User: The target is a bacterial DUF3124 domain-containing protein: MFVFTIFLCITSDYAFSEVSLRKEQTVYVPAYPHVFMGPRGTVFDLTITLIVRNTDLKKPITVTSVEYYDTGGKLAKKFLASPLKLNPMASTHILITEKDSSGGIGANFIVRWKAETEVNAPIIESVMIGGRSGQGISFIGVGQEIKE

The starting antibody Fv, numbered sequentially along each chain, is: VH: DVQLQESGPSLVKPSQTLSLTCSVTGDSVDKFAWSWIRKFPGNRLEYMGYVFDEENIHYNPSLKSRISITRDTSKNQYYLDLNSVTTEDTATYYCANRYSGYWGQGTLVTVSA VL: DIVLTQSPATLSVTPGNSVSLSCRASQSIDFNLHWYQQKSHESPRLLIKYAQLRLSGIPSRFRGRGRGTRFRLSINSVETEDFGMYFCQQRKNDLITFGGGTKLEIK

The two are predicted to dock like this:
Amino acid sequence: MFVFTIFLCITSDYAFSEVSLRKEQTVYVPAYPHVFMGPRGTVFDLTITLIVRNTDLKKPITVTSVEYYDTGGKLAKKFLASPLKLNPMASTHILITEKDSSGGIGANFIVRWKAETEVNAPIIESVMIGGRSGQGISFIGVGQEIKE
Amino acid sequence: DVQLQESGPSLVKPSQTLSLTCSVTGDSVDKFAWSWIRKFPGNRLEYMGYVFDEENIHYNPSLKSRISITRDTSKNQYYLDLNSVTTEDTATYYCANRYSGYWGQGTLVTVSA
Amino acid sequence: DIVLTQSPATLSVTPGNSVSLSCRASQSIDFNLHWYQQKSHESPRLLIKYAQLRLSGIPSRFRGRGRGTRFRLSINSVETEDFGMYFCQQRKNDLITFGGGTKLEIK
């Protein structure tokens, strides 16, 4: 009797489909102001866009802090002067350009947000983009919820 | 555009405290780590230390017993206090952000009797 | 403590010629080396971050190279505005240090 081995789609779909309801989170987001490229490991500069997206269709969230840490874990910058309200489906971004020399390959953001009731957790990620001499790199740093 | 401006005395007597102010414009002082750097006669640069806030301060160990770097967010300023100065502390003093991307104009401080 | 040794102390050059400035670290700092220029009566200006990344607005005749303990700043076809002091700086740890500097002067 044959048993079908159709496990291929199960593992991937389960990993992608989890949706968290939260009142608040602290989220760690990797940041790469540069990476190493080529056989000699030369430095390649990247622009970073941190994006916070309120995925809730009905309820606002408040982003309470966005902090940027260097490779050594030292606080390099605070971006918000005051809490920022994101209406349903709204988003906000923070740009790190080549002018910023405070981070390194191990840099990161810590993003904190809250809501008055449980909401769909926002999507919080960084986008790194760089281009040079007809070559382009782009990738995403996925936010990870952490416990304080 | 962030701009930095040093102010304070140009002459300080030995054994006194050297006190300098950095005025910051174009951004809030509480958003960054801010440093003091000095250049001695002979062009040697020394990183003196930085302050972000009360929990994030670092001083050059060679100055640790004599240095204090503080800030006042309401005035958008940060400060250097260097105690018990000697003629060896004669230098041009710069304020700068911790990562030395923005620098003030520099102020020469002479320590002499 | 990470010591940065710059050489030569003084470099005399005729405008139009090219030069190379050296910075050596007492221990590996990977790419955590930065180059500053200070002209007479001016504040230091950051030229190159992370050994190799030229900042926006810095002329392409400036080129940084190196990794680990050995670093160089090259200036192709030196121009009269390039004369002044050049410092390397390391930021691998909380104690930021500078090299002793190289004076670039007209021959």
């Amino acid at each position: 009797m044959f048993v079908f081995t159709i496990f291929l789609c199960i593992t991937s779909d389960y990993a992608f489909s989890e949706v968290s309801l939260r009142k608040e989170q602290t989220v760690y987001v990797p940041a790469y102001p540069h990476v190493f490229m080529g056989p000699r490991g030369t430095v390649f500069d990247l622009t970073i866009t941190l994006i916070v997206r309120n995925t809730d269709l009905k309820k606002p969230i408040t982003v309470t802090s966005v902090e940027y840490y260097d490779t050594g874990g030292k606080l390099a910058k605070k971006f918000l002067a005051s809490p920022l309200k994101l209406n349903p489906m709204a988003s906000t971004h923070i740009l790190i350009t080549e002018k910023d020399s405070s981070g390194g390959i191990g840099a990161n953001f810590i993003v904190r947000w809250k809501a008055e009731t449980e909401v769909n957790a926002p999507i919080i990620e960084s986008v790194m983009i760089g281009g040079r001499s007809g070559q382009g790199i782009s990738f995403i740093g996925v936010g990870q919820e952490i416990k304080e | 555009d962030v701009q930095l401006q040093e102010s304070g005395p140009s002459l300080v007597k030995p054994s006194q405290t050297l006190s300098l102010t950095c005025s910051v414009t174009g951004d809030s002082v509480d958003k960054f780590a801010w440093s003091w750097i000095r250049k001695f006669p002979g062009n040697r640069l020394e990183y003196m230390g930085y302050v972000f806030d009360e929990e994030n301060i670092h001083y050059n160990p060679s100055l640790k017993s004599r240095i204090s770097i503080t800030r006042d967010t309401s005035k958008n300023q940060y400060y250097l206090d260097l105690n018990s100065v000697t003629t060896e502390d004669t230098a041009t003093y710069y304020c700068a952000n911790r990562y030395s991307g923005y620098w003030g104009q520099g102020t020469l401080v002479t320590v002499s009797a | 403590d990470i010591v940065l040794t710059q050489s030569p102390a003084t470099l005399s050059v005729t405008p139009g010629n090219s030069v190379s400035l050296s910075c050596r670290a007492s221990q590996s700092i990977d790419f955590n080396l930065h180059w500053y220029q200070q002209k007479s009566h001016e504040s230091p200006r950051l030229l190159i971050k992370y050994a190799q990344l030229r900042l926006s607005g810095i002329p392409s005749r400036f080129r940084g190279r190196g990794r680990g303990t050995r670093f160089r700043l090259s200036i192709n076809s030196v121009e009269t505005e390039d004369f002044g002091m050049y410092f390397c700086q390391q930021r691998k740890n909380d104690l930021i240090t500078f090299g002793g500097g190289t004076k670039l002067e007209i021959k």

Binding has not been measured; every structure and effect here is a computed prediction.

Light-chain Y50 rests against target H34 and hydrogen-bonds to the backbone of S101 and G103, while light-chain L53 lies against V43 and D45. Do Y50K and L53G together make a better or a worse binder?

Advisor: A far worse one, by prediction, with no reliable bound structure. Losing both the aromatic ring and the leucine probably strips away packing, though their effects cannot be separated.

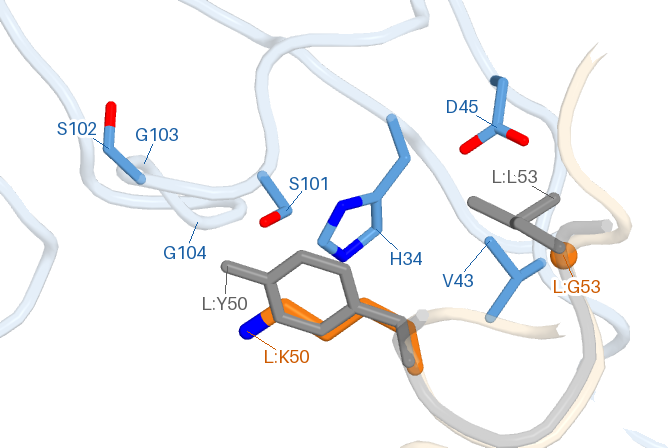
Light-chain Y50K and L53G near target H34, V43, D45 and S101 to G104, with old side chains gray, new ones orange and target residues blue. Throughout, dashed lines are the polar contacts of just the one model drawn; a bond that most other predictions lack is treated as absent in the text.

User: Heavy-chain Y99 hydrogen-bonds to target D70 and touches A76 and S102. Does Y99F reduce binding?

Advisor: Yes, predicted binding falls, and the docking becomes uncertain. Phenylalanine lacks only the hydroxyl, which suggests that the bond to D70 matters.

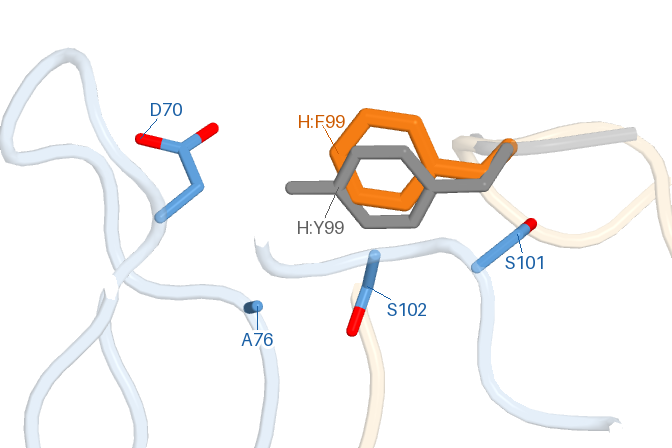
Heavy-chain Y99F with target D70, A76 and S102.

User: Light-chain F31 contacts target F36 and V43. Would F31M, paired with light-chain Y50R at the H34 contact, disrupt binding?

Advisor: Yes, severely in the model, which settles on no clear placement. Two rings are lost at once, and flexible side chains may replace their flat surfaces poorly.

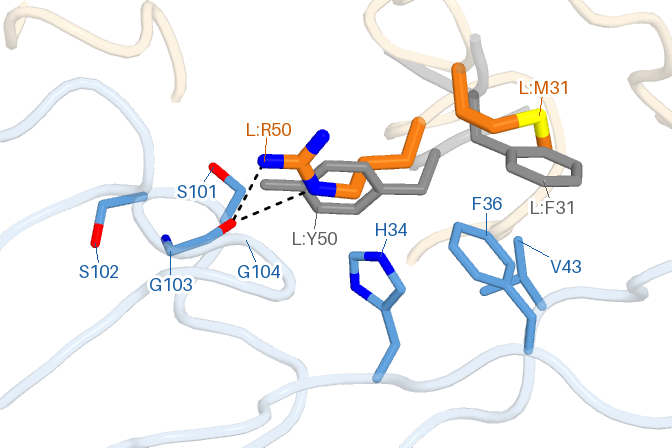
Light-chain F31M and Y50R with target H34, F36, V43 and S101 to G104.

User: Is the binder better or worse with light-chain L53R alone, replacing the leucine against target V43 and D45?

Advisor: It is predicted to be far worse, without a dependable binding geometry. Arginine might seem a partner for D45, but a long, charged side chain probably suits the packing against V43 badly.

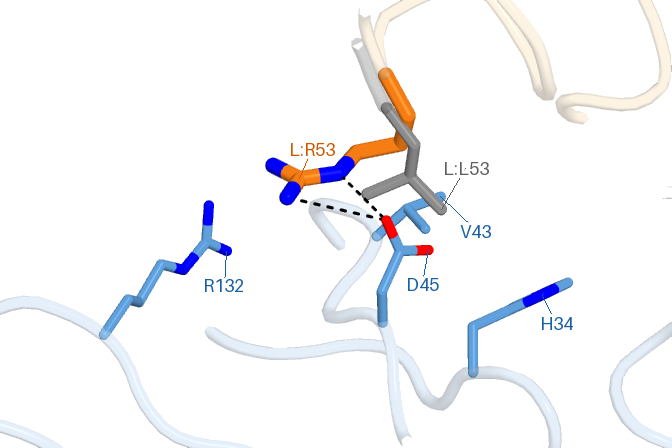
Light-chain L53R with target H34, V43, D45 and R132.

User: Does light-chain F31L, at the contact with target F36 and V43, reduce binding?

Advisor: No, predicted binding holds. Leucine covers the same two residues, and light-chain R67 gains a hydrogen bond to the backbone of target G41. A ring appears dispensable for this packing, but with no gain, the starting design stays the best so far.

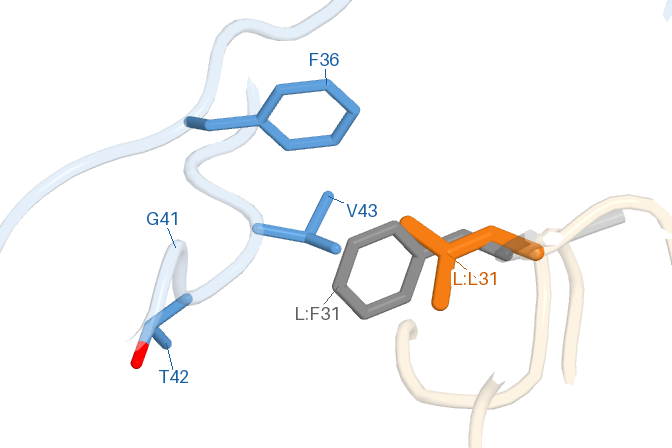
Light-chain F31L with target F36, G41 and V43.

User: Would heavy-chain Y99L, replacing the tyrosine that meets target D70, A76 and S102, disrupt binding?

Advisor: Yes, binding is expected to weaken, and the modelled complex is unreliable. Like phenylalanine, leucine cannot hydrogen-bond to D70, a likely reason for both losses.

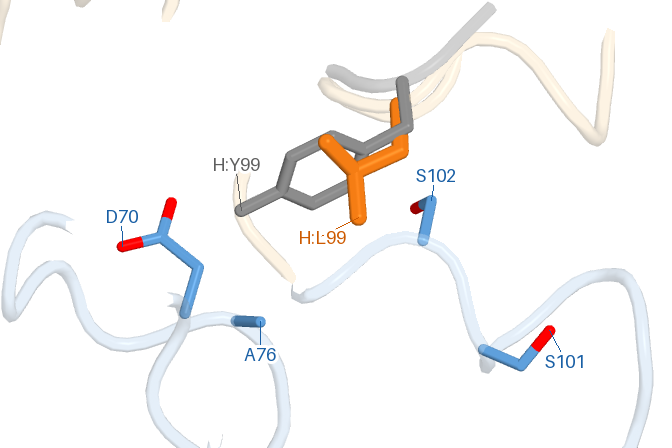
Heavy-chain Y99L with target D70, A76 and S102.

User: Heavy-chain D53 forms a salt bridge with target K78. Does D53Y, with light-chain Y50T beside target H34, give a better or a worse binder?

Advisor: A much worse one in the prediction, with no trustworthy docking. The salt bridge may matter, and threonine is probably too short to span tyrosine's contacts. Every Y50 substitution so far accompanies a large loss, but none comes alone.

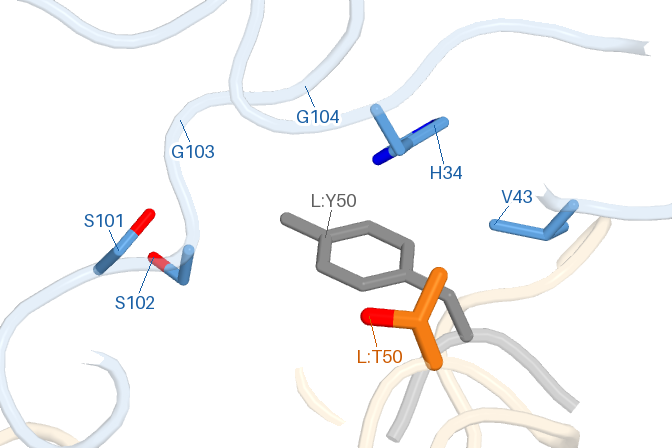
Light-chain Y50T with target H34 and S101 to G104.

User: Heavy-chain K31 makes a backbone-to-backbone hydrogen bond with target K78 and touches A81, while heavy-chain N56 only grazes L75. Do K31L and N56F reduce binding?

Advisor: No, they increase predicted binding, making this the best design so far. L31 keeps its predecessor's contacts and adds packing on target K78, while F56 settles against Y69, K74 and L75. Light-chain Q52 loses its packing on target V43. Lysine stems offer nonpolar surface, so either hydrophobic replacement could help, as could removing a positive charge near this lysine-rich strand.

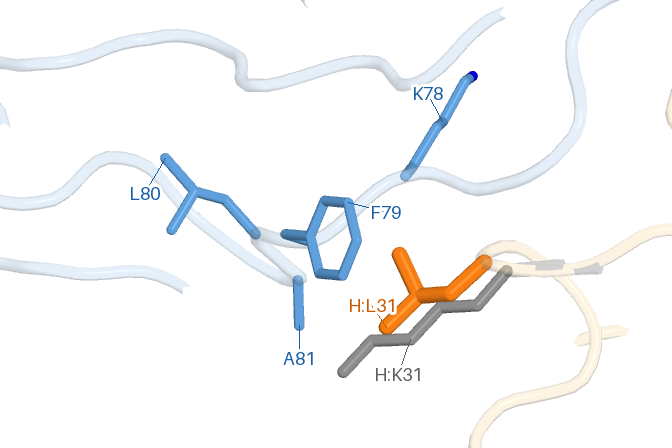
Heavy-chain K31L with target K78 to A81.

User: On that new design, would light-chain F31Y disrupt binding at target F36 and V43?

Advisor: No, it enhances binding in the model and is carried forward. Y31 keeps both contacts, packs against target H34, and hydrogen-bonds to H34 and the backbone of I105. The light-chain R67 bond to target G41 also appears, but it brought no gain with F31L, so the added hydroxyl is the likelier explanation.

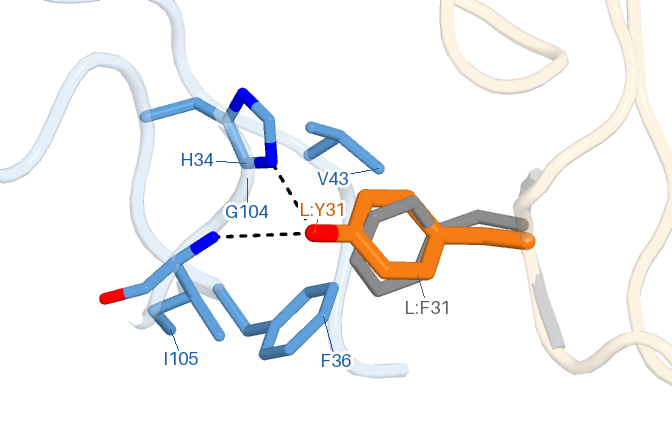
Light-chain F31Y with target H34, F36, V43 and I105.

User: Light-chain S56 has a backbone hydrogen bond with target E98. Is the binder better or worse with S56Y plus heavy-chain Y99L at the D70 contact?

Advisor: Far worse, as modelled. L99 retains only target S102, Y56 hardly reaches E98, and heavy-chain F56 leaves K74, although heavy-chain D53 pairs with K78. Y99L is already unfavorable alone, and the bulkier light-chain residue may add to the damage.

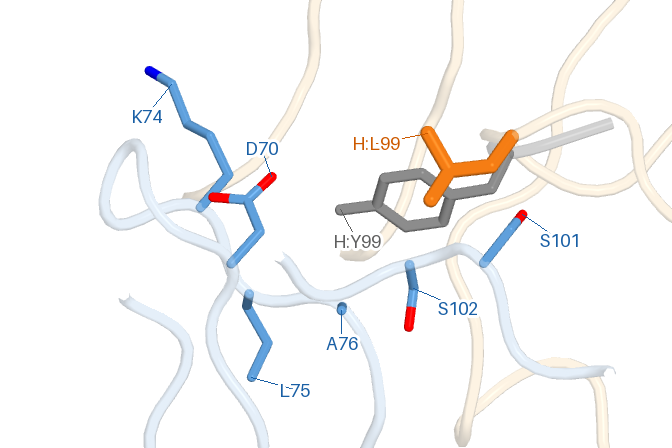
Heavy-chain Y99L with target D70, K74, A76 and S102.

User: Heavy-chain F32 lies against target K77, heavy-chain G101 has no consistent contact, and light-chain L55 brushes E98 and K99. Do F32N, G101Y and L55V together reduce binding?

Advisor: No, computed binding improves, and this becomes the best design so far. N32 still touches target K77, V55 packs against E98, and Y101 hydrogen-bonds to E98 while covering E98 and K99. Heavy-chain Y102 also reaches K99.

Light-chain K49 trades its bonds to target D45, E98 and D100 for one to S101, and light-chain Y50 gains one to the S102 backbone. New coverage of the helix at E98 and K99 plausibly helps, but no single mutation can be credited.

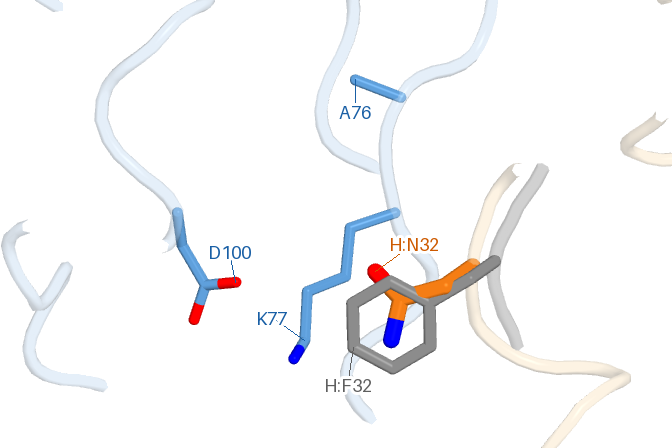
Heavy-chain F32N with target A76, K77 and D100.

User: Heavy-chain H58 makes no lasting contact, and light-chain D94 forms a salt bridge with target K74. Would H58E and D94E disrupt binding?

Advisor: No, predicted binding looks undisturbed, and the best design so far is unchanged. Both glutamates pair with target K74, E94 also packs against it, and light-chain Y31 gains packing on V43. These extra contacts bring no clear benefit, perhaps because K74 already has an acidic partner.

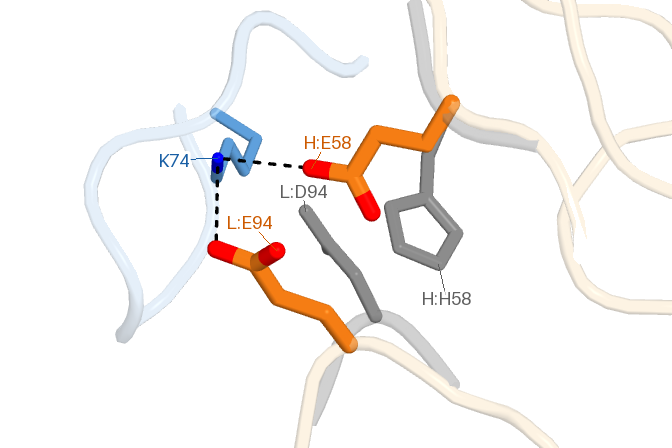
Heavy-chain H58E and light-chain D94E with target K74.

User: Heavy-chain Y99 still bonds to target D70, and light-chain S56 now bonds to E98 through both backbone and side chain. Do Y99R and S56F make a better or a worse binder?

Advisor: A worse one, by prediction. R99 packs against target S102 and bonds to its backbone, but misses D70 and A76. F56 keeps only the backbone bond to E98. Light-chain K49 gains a salt bridge to E98, while light-chain Y50 loses its S102 bond. Losing D70 fits the other Y99 results, though the missing serine hydroxyl may contribute.

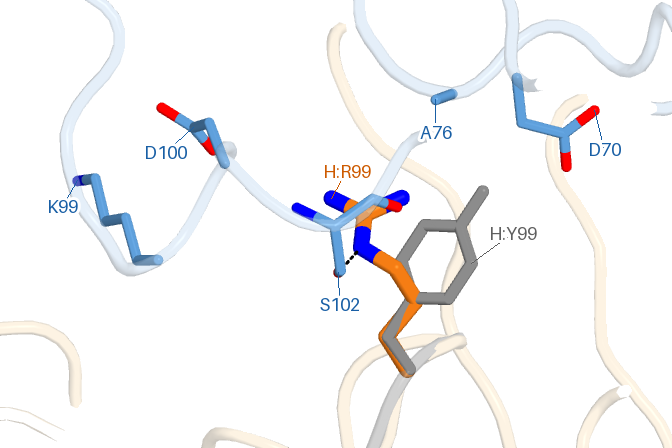
Heavy-chain Y99R with target D70, A76 and S102.

User: Heavy-chain F52 spans target L75 to K78, heavy-chain Y102 touches K99, and light-chain S56 bonds to E98. Do F52V, Y102F and S56A reduce binding?

Advisor: Yes, predicted binding drops sharply. V52 reaches only target L75, F102 keeps K99, and A56 retains just the backbone bond. Heavy-chain N32 and F56 lose K77 and K74 respectively, and target K78 gains a salt bridge with heavy-chain D53 but sits near the like-charged heavy-chain R71. Shrinking F52 probably loosens this whole patch, though its effect is not isolated.

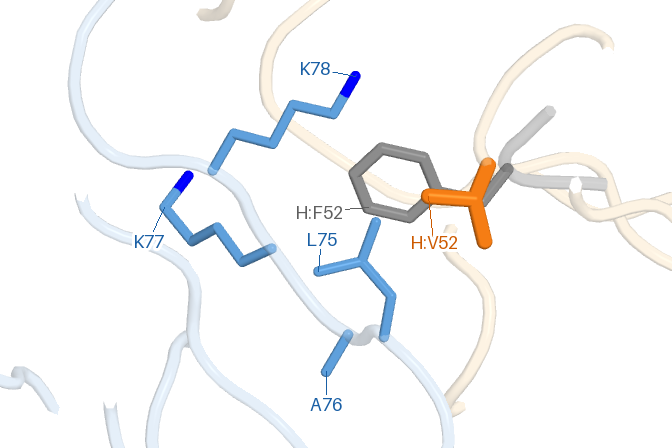
Heavy-chain F52V with target L75 to K78.

User: Would light-chain L53F, replacing the leucine on target V43 and D45, disrupt binding?

Advisor: Yes, modelled binding is weakened. F53 keeps both contacts and adds target F44, but light-chain Q52 loses its hydrogen bond to the V43 backbone. The ring may crowd its neighbor; together with the arginine result, this suggests a spot suited to leucine's size and character.

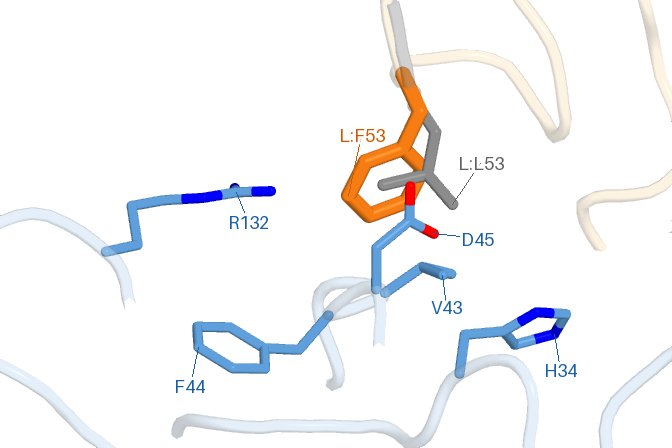
Light-chain L53F with target V43, F44 and D45.

User: Which design is best overall, and what does this target want?

Advisor: The best carries heavy-chain K31L, F32N, N56F and G101Y with light-chain F31Y and L55V, and is predicted to bind far better than the start.

Its sequence is: VH: DVQLQESGPSLVKPSQTLSLTCSVTGDSVDLNAWSWIRKFPGNRLEYMGYVFDEEFIHYNPSLKSRISITRDTSKNQYYLDLNSVTTEDTATYYCANRYSYYWGQGTLVTVSA VL: DIVLTQSPATLSVTPGNSVSLSCRASQSIDYNLHWYQQKSHESPRLLIKYAQLRVSGIPSRFRGRGRGTRFRLSINSVETEDFGMYFCQQRKNDLITFGGGTKLEIK

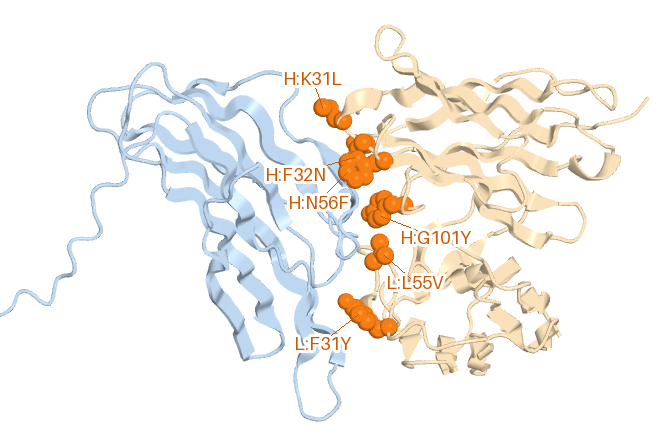
The final complex, with the target pale blue, the binder pale orange and side chains that differ from the start as orange spheres.

The predictions favor tyrosines that both pack and hydrogen-bond: heavy-chain Y99 at target D70 and light-chain Y31 at H34 and F36. They also favor light-chain L53 against target V43 and D45.

With less certainty, since these positions only change in combination, they favor light-chain Y50 by the target's S101 to G104 loop, and hydrophobic heavy-chain L31, F52 and F56 along K74 to A81. The same caution applies to heavy-chain Y101 and a small, polar light-chain S56 at target E98.

One acidic partner for target K74, light-chain D94, appears sufficient. The changes to avoid are removing the heavy-chain Y99 hydroxyl, putting arginine or phenylalanine at light-chain 53, and probably giving up the rings of light-chain Y50 or heavy-chain F52.